Side-chain changes in a minibinder against a bacterial NADH:ubiquinone oxidoreductase subunit domain

The target was a bacterial NADH:ubiquinone oxidoreductase 30kDa subunit domain-containing protein.

Target sequence: MKEDLIIKQLTEKFGSGISETSNPSPRRMFATVNKEILNEVIKYLRDTFNFYHLSTITGVDKGDFELNYHFANELTCVTLRVTVPRAEPNINSICEVIPGAVLYEREIQDMYGIKVANIPDGRPLVTSDDWPEDNYPLRKDWTFERPKEVIPGEQNGD

Starting minibinder: QSIYLLPITINVKGKDYTLDHVAMSEDDEETIVLRRGILPSGKRIWARVEYDEDGNITDIKVPFN

The predicted pose of the binder on its target:
Amino acid sequence: MKEDLIIKQLTEKFGSGISETSNPSPRRMFATVNKEILNEVIKYLRDTFNFYHLSTITGVDKGDFELNYHFANELTCVTLRVTVPRAEPNINSICEVIPGAVLYEREIQDMYGIKVANIPDGRPLVTSDDWPEDNYPLRKDWTFERPKEVIPGEQNGD
Amino acid sequence: QSIYLLPITINVKGKDYTLDHVAMSEDDEETIVLRRGILPSGKRIWARVEYDEDGNITDIKVPFN
Repeated sequence: MKEDLIIKQLTEKFGSGISETSNPSPRRMFATVNKEILNEVIKYLRDTFNFYHLSTITGVDKGDFELNYHFANELTCVTLRVTVPRAEPNINSICEVIPGAVLYEREIQDMYGIKVANIPDGRPLVTSDDWPEDNYPLRKDWTFERPKEVIPGEQNGD
Repeated sequence: QSIYLLPITINVKGKDYTLDHVAMSEDDEETIVLRRGILPSGKRIWARVEYDEDGNITDIKVPFN
């Protein structure tokens, strides 16, 4: 499969900066990438294997944060998994390599409070006027409580 | 997953609000979906909805009323 070649070349090119590679099904590849080389890896995938399309960036609160960069070319998809430490969470913008990433990166900042360094336009995207400051709704320890009379039957009011 | 992309309706203080998908986080144990509805005034109503691994809603929190 072409996926096997891509994985082989990624690991040969970047060595220990790439880990946990897999191809669990057709057109689904995964690689864990050290955040410090993320832009270099993305540029390599773009230039060598035509991964020009960023479908989305998703995140998961696993204590530390896991960001998943979902790329596609005409043949297959690759997801790059990146761990971001929860203490002072930060990662460099990928916009210099993938200009279309800016809105996804703004969303990640809004949802998790991860600082995306060198983002071209870092203004809040999703939570601007209506959302409390320093409130990150996709963190698992999110604790903002609403008034008790909110959703009938959905909470302690059983 | 398709159930996370479909709107839901919640009732807050006797009024129904249709809430659309905004963003989500999913792992092996739970899924969290941030949802938003638009009031007639143009102001937004938000809800953070938690789902278990079987897709059942286990919590809904509304940061603003």

All structures and all effects on binding described here came from computation, not experiment.

Trial 1. Changing the starting binder by D27E and W46H was predicted to destabilize the complex greatly. D27 had rested on target V60 and formed a salt bridge with target K140, while W46 had covered target V126, D130 and W131. Glutamate keeps the charge but reaches farther, and histidine offers less nonpolar surface than tryptophan. Either could have mattered, since the variant had no reliable binding position to inspect. The starting design remained the baseline, the best design so far.

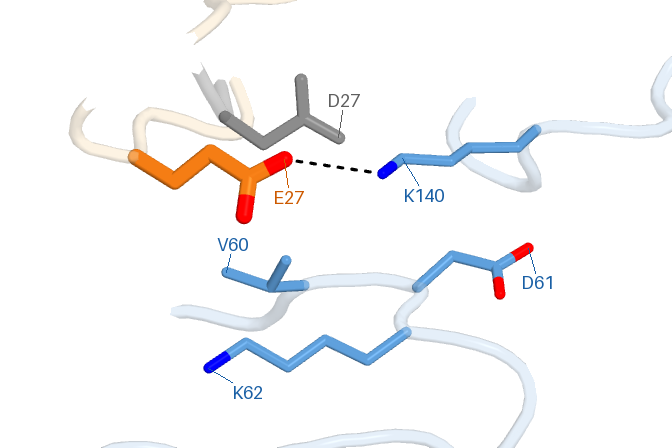
D27E beside target V60, D61, K62 and K140, with the old side chain gray, the new one orange and target residues blue. These views use one predicted model apiece and draw its polar contacts as dashes; the text counts only contacts that most of the models share.

Trial 2. K61S was predicted to stabilize the complex. Serine touched target W142, as lysine had, but the binder shifted and its R44 gained a salt bridge with target D129. Removing a long, charged side chain may have let the binder settle more comfortably beside the tryptophan. K61S entered the baseline.

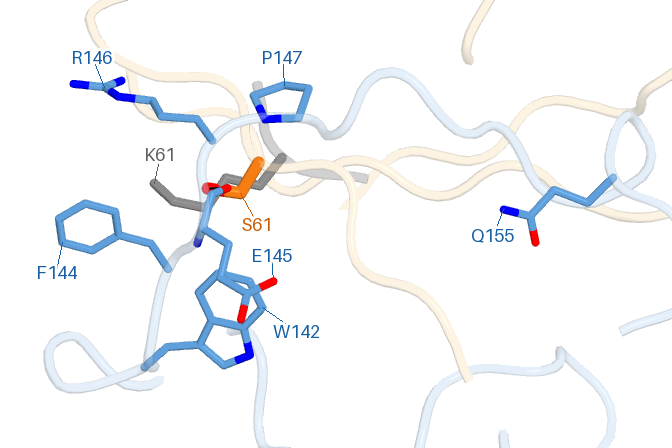
K61S with target W142, F144, R146 and Q155.

Trial 3. Together, E26R and F64H were predicted to destabilize the complex severely. Binder E26 had only brushed target V60, and binder F64 had only grazed target P132. One change reversed a charge and the other made an aromatic ring more polar, but with no dependable model of the bound variant, their effects could not be separated. Neither was kept.

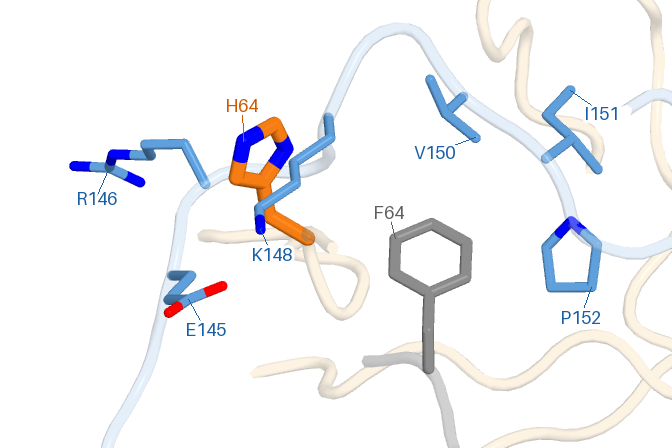
F64H, with the variant overlaid on the earlier design's pose, near target R146, V150, I151 and P152.

Trial 4. E26R alone was also predicted to destabilize the complex severely, and was dropped. The binder again found no convincing placement. This change was thus enough to do the damage in this baseline, although the faint contact between glutamate and target V60 did not explain why.

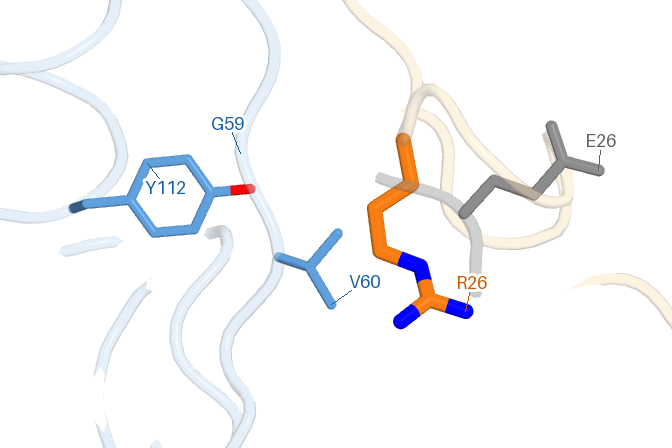
E26R near target G59, V60 and Y112.

Trial 5. With M24V, the prediction was a destabilized complex. Methionine had lightly touched target G59, Y112 and L138, whereas the shorter, branched valine reached only G59 and L138. Valine generally suits a strand such as this one, and so marginal a loss of contact gave no firm explanation. The baseline kept methionine.

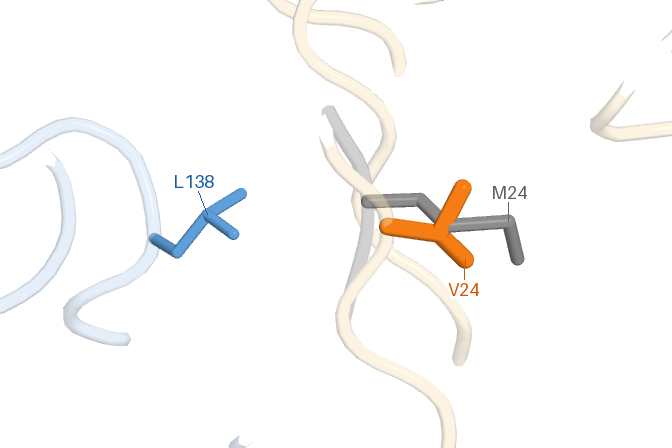
M24V beside target L138.

Trial 6. V12A, E26Q and K43M were predicted to leave the stability of the complex about the same. Binder position 12 made no lasting target contact with either side chain, and Q26 skimmed target V60 as glutamate had. M43 gave up the lysine's fleeting touch on target D158, while binder W46 picked up contact with target D130. The acid at position 26 therefore seemed dispensable, at least in this combination. The baseline did not change.

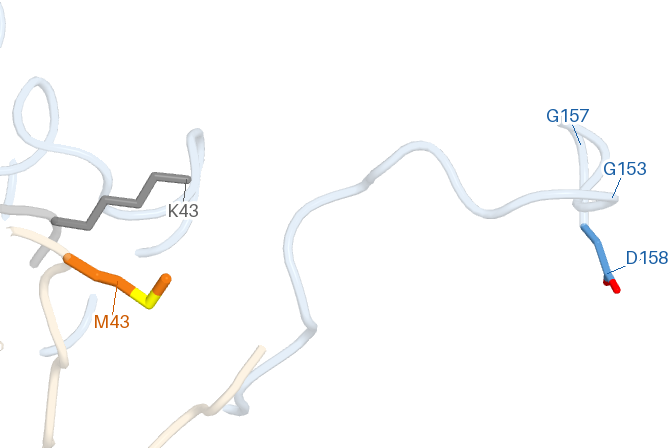
K43M near target G153, G157 and D158.

Trial 7. R48L was predicted to destabilize the complex strongly, and was discarded. Binder R48 had hydrogen-bonded to the backbone of target P137 and R139 while lying against target W142. Arginine suits such a loop because its guanidinium group can donate hydrogen bonds to backbone carbonyls and also pack against a ring. Leucine cannot make those bonds, which probably explains why no credible bound arrangement emerged.

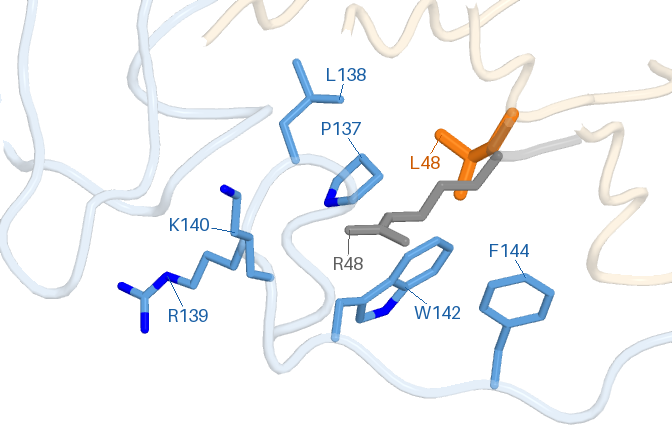
R48L beside the target loop containing P137, R139 and W142.

Trial 8. The change S61Y was predicted to destabilize the complex. Tyrosine still packed against target W142, but binder R44 lost its salt bridge to target D129, the contact that had arrived with serine. Extra bulk may have subtly altered how the binder sat, so offering a ring to an aromatic patch was no guarantee of a gain. Serine stayed.

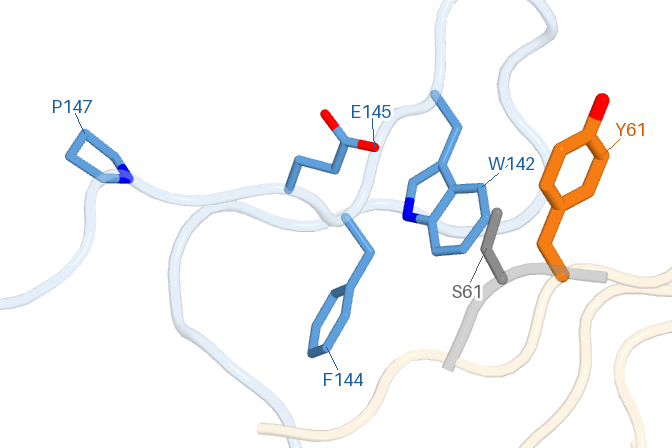
S61Y with target W142, F144, E145 and P147.

Trial 9. Pairing A23R with E26D was predicted to destabilize the complex. Like alanine, R23 packed on target E107 and M111, and it added a salt bridge to E107 and a hydrogen bond to the backbone of target I57. D26 went beyond the old light touch on target V60, packing there and on target T58 and hydrogen-bonding to target T58 and N68, with a backbone-to-backbone bond to target G59. However, the binder moved, and its S25 lost its hydrogen bonds to target G59 and Y112 and its packing on target L138. The new contacts apparently failed to repay that loss, and the pair was set aside.

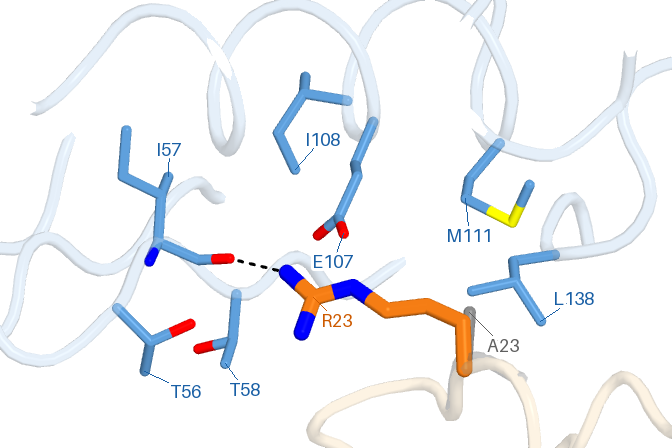
A23R among target I57, T58, E107 and M111.

Trial 10. For V12N, E30L and S61F, the predicted stability of the complex was essentially unchanged. Binder position 12 stayed out of contact. L30 kept the packing on target K140 but could not form the glutamate's salt bridge, and F61 extended its position's contact from target W142 to F144. As the binder shifted, its D27 and I32 gained packing on target K140, its S25 lost the hydrogen bonds to target G59 and Y112, and its P63 left target W131. Gains and losses may have cancelled, and the baseline stood.

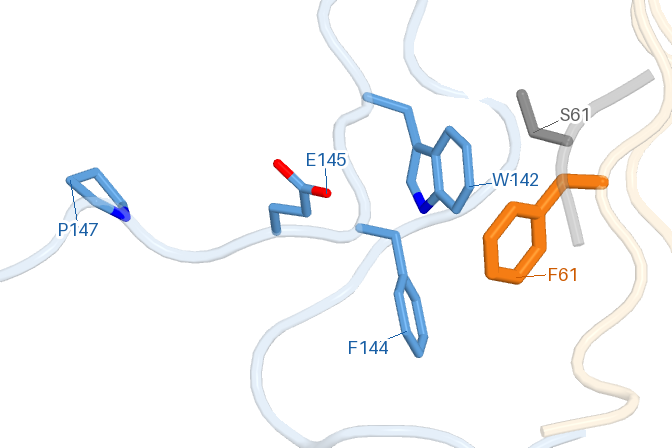
S61F with target W142, F144, E145 and P147.

Trial 11. L34F was predicted to destabilize the complex. Phenylalanine met the same target residues as leucine, M111, W131 and P137, while binder S61 lost contact with target W142. This nonpolar patch may accommodate a flexible aliphatic side chain more easily than a larger, rigid ring. Leucine was retained.

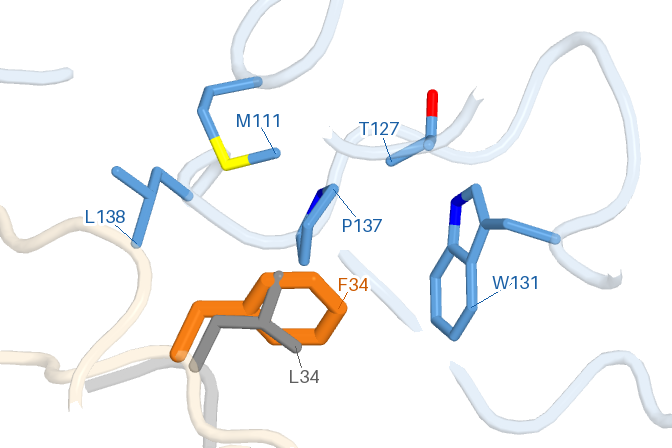
L34F among target M111, W131, P137 and L138.

Trial 12. I32V with L39D was predicted to destabilize the complex by a wide margin. Valine still packed on target L138, and binder position 39 had no persistent target contact before or after. The binder nevertheless shifted, breaking the salt bridge from its R44 to target D129. The smaller side chain at 32 may have packed less snugly, or aspartate, a poor strand former, may have unsettled the binder's sheet. Both changes were left behind.

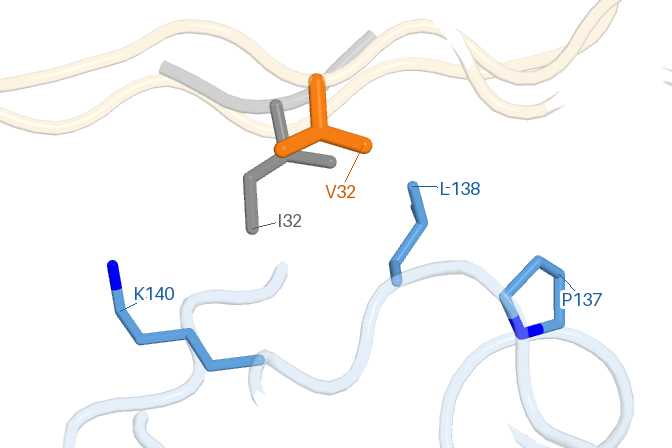
I32V beside target P137, L138 and K140.

Trial 13. W46R was predicted to destabilize the complex greatly, and was not adopted. The binder's tryptophan had lain against target V126 and W131, and with arginine no trustworthy bound structure was obtained. Although target D129 and D130 were nearby, this site appeared to need a broad nonpolar face more than a complementary charge. That reading also fitted the result involving histidine in trial 1.

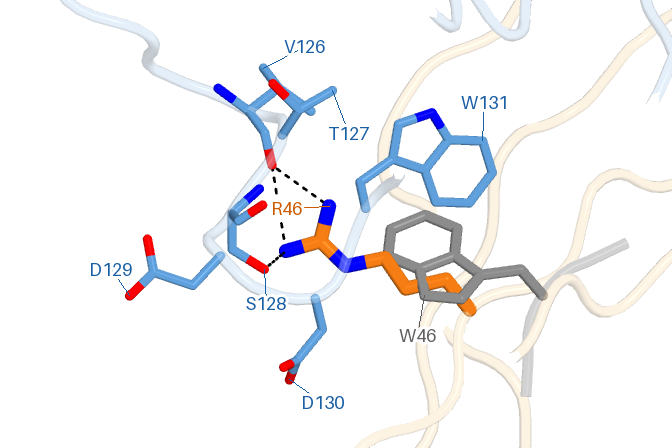
W46R near target V126, D129, D130 and W131.

Trial 14. The combination I32Q, R44K and D59N was predicted to destabilize the complex sharply. Glutamine only grazed target L138 and K140, where isoleucine had packed properly on L138. K44 kept a positive charge but not the salt bridge to target D129, and binder position 59 remained out of contact. Binder S61 and P63 also lost their packing on target W142 and W131, respectively. A polar amide was plausibly a poor partner for leucine, though no single change could be blamed. The baseline stayed in place.

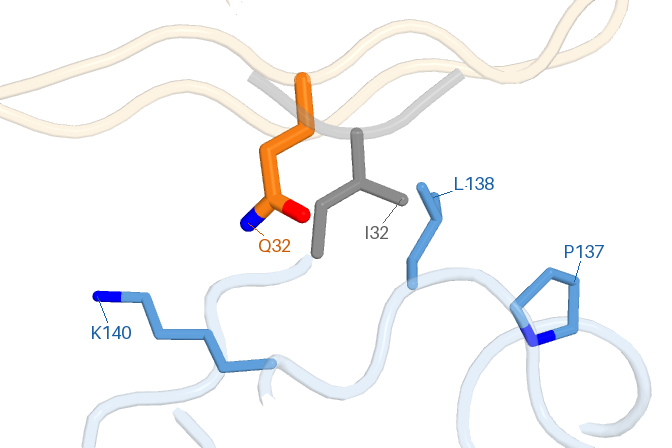
I32Q beside target P137, L138 and K140.

Trial 15. S25Y and F64Y were predicted to destabilize the complex severely, and neither was kept. Binder S25 had fitted against target L138, hydrogen-bonding to target Y112 and the backbone of G59, while binder F64 had merely brushed target P132. The variant could not be placed with confidence. Tyrosine carries its hydroxyl much farther out than serine, so crowding at 25 was a likely cause, though it was not tested alone.

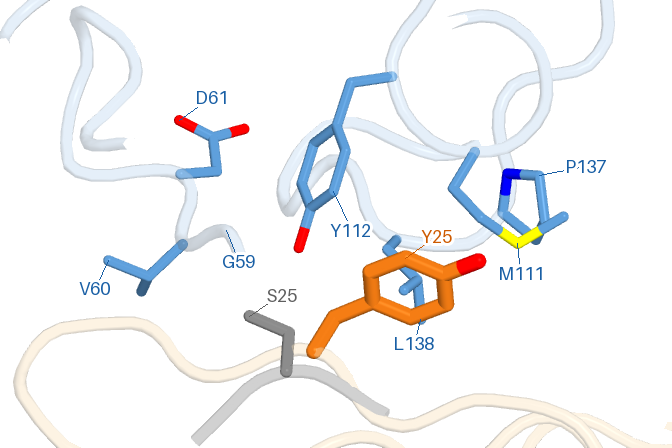
S25Y, with the variant overlaid on the earlier design's pose, among target G59, V60, Y112 and L138.

Trial 16. M24V, E26R and P63W were together predicted to stabilize the complex. V24 retained only a light touch on target L138, and R26 grazed target V60. W63 packed on target W131 and W142, as proline had. The binder shifted, losing the contact from its L34 to target W131 and the salt bridge from its R44 to target D129, which was evidently not essential. M24V and E26R had each been unfavorable alone, so the large indole may have compensated by fitting the target's aromatic residues in the new position. P63W was never tried by itself, however. All three changes joined the baseline.

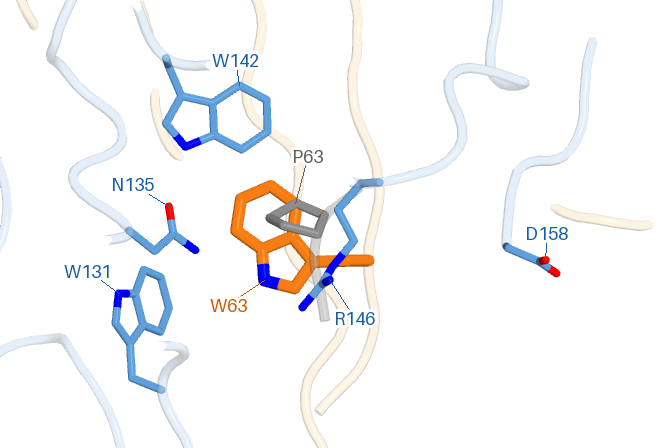
P63W, with the old binder overlaid on the new pose, near target W131, N135, W142 and R146.

Trial 17. Adding R35Y and G55D was predicted to stabilize the complex. Neither binder position held a steady contact with the target before or after, but binder K13 gained a salt bridge with target E154. The effect was presumably indirect: tyrosine suits a strand, aspartate often suits a loop, and both changes made the binder's charge more negative. Both were carried forward.

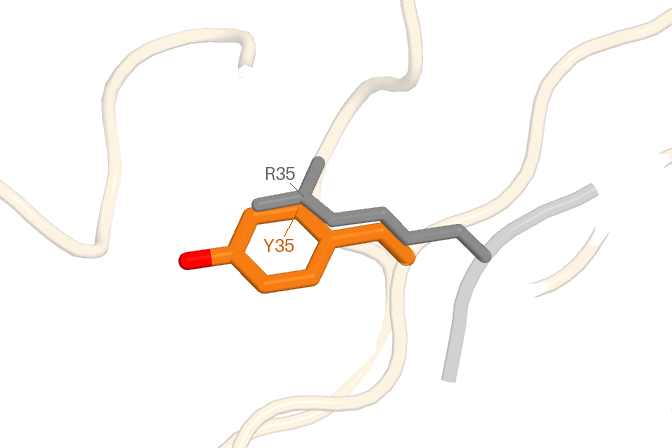
R35Y, with no target residue close enough to be drawn.

Trial 18. W63L was predicted to destabilize the complex. In this baseline, the binder's tryptophan spanned target W131, W142, F144 and R146. Leucine kept W131 and F144 and reached target P132, but lost W142 and R146. Binder S61 and F64 also came away from target W142 and P152, respectively. Binder L34 gained packing on target W131 and F144, and binder R44 formed a salt bridge with target D130, yet these apparently could not replace the reach of the indole. Tryptophan stayed.

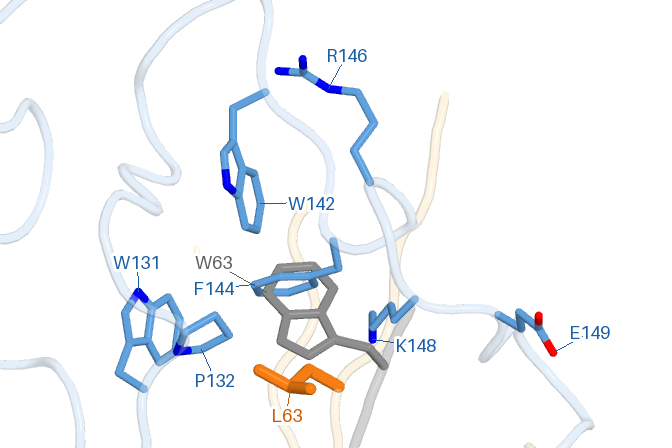
W63L among target W131, P132, W142, F144 and R146.

Trial 19. V22M and E30R were predicted to destabilize the complex greatly. Methionine packed on target V126, as valine had. Binder E30 had formed a salt bridge with target K140, whereas R30 hydrogen-bonded to that residue's backbone and placed a positive charge beside the lysine's own. Binder E29 took up a salt bridge with K140 and binder L34 regained target W131, but binder N65 lost its hydrogen bond to target S128. Charge repulsion was a plausible cause, although V22M may have contributed. Neither change was retained.

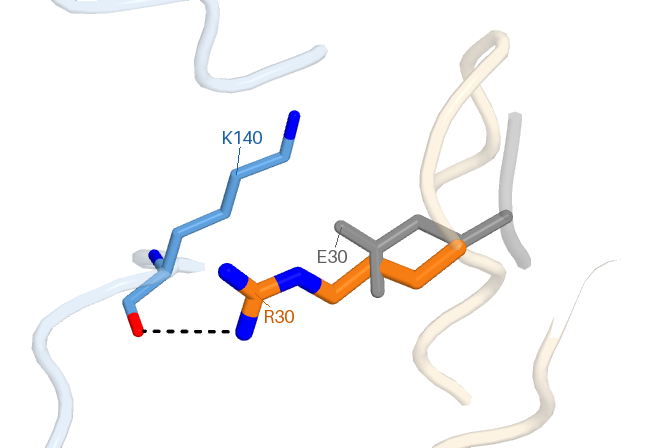
E30R beside target K140.

The best design overall came from trial 17. It carried M24V, E26R, R35Y, G55D, K61S and P63W, had a confidently modelled interface, and was predicted to form a far more stable complex than the starting binder.

Final minibinder: QSIYLLPITINVKGKDYTLDHVAVSRDDEETIVLYRGILPSGKRIWARVEYDEDDNITDISVWFN

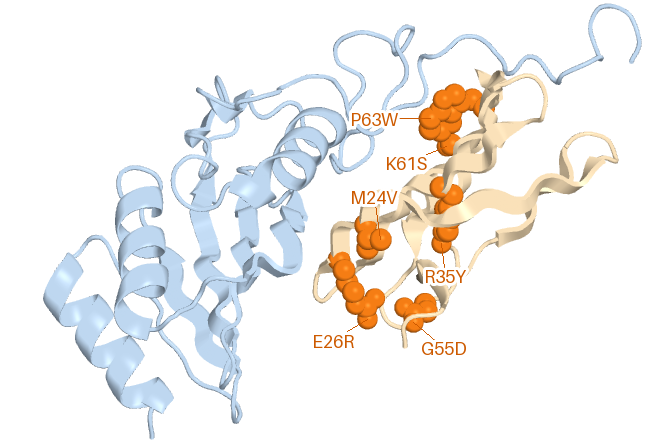
The whole final complex, with the target pale blue, the binder pale orange and side chains that differ from the start as orange spheres.

The predictions favored a binder that combined nonpolar packing with well-placed polar groups. Single changes gave the clearest evidence: arginine at binder position 48 for the backbone of target P137 and R139, tryptophan at 46 over target V126 and W131, and leucine at 34 against target M111 and P137. They also favored tryptophan at 63 across target W131, W142, F144 and R146, with a small serine at 61 beside it. Evidence from combined changes was less certain, but supported serine at 25 for target G59 and Y112, isoleucine at 32 on target L138, and acidic residues at 27 and 30 around target K140.

The predictions disfavored replacing R48 with leucine, putting a charge at 46, shrinking W63, or placing phenylalanine at 34 or tyrosine at 61. Bulk at 25 and a positive charge facing target K140 were also suspect. Added contacts did not ensure a predicted gain when established ones were displaced, and changes at binder positions 24 and 26 had to be judged alongside the rest of the sequence.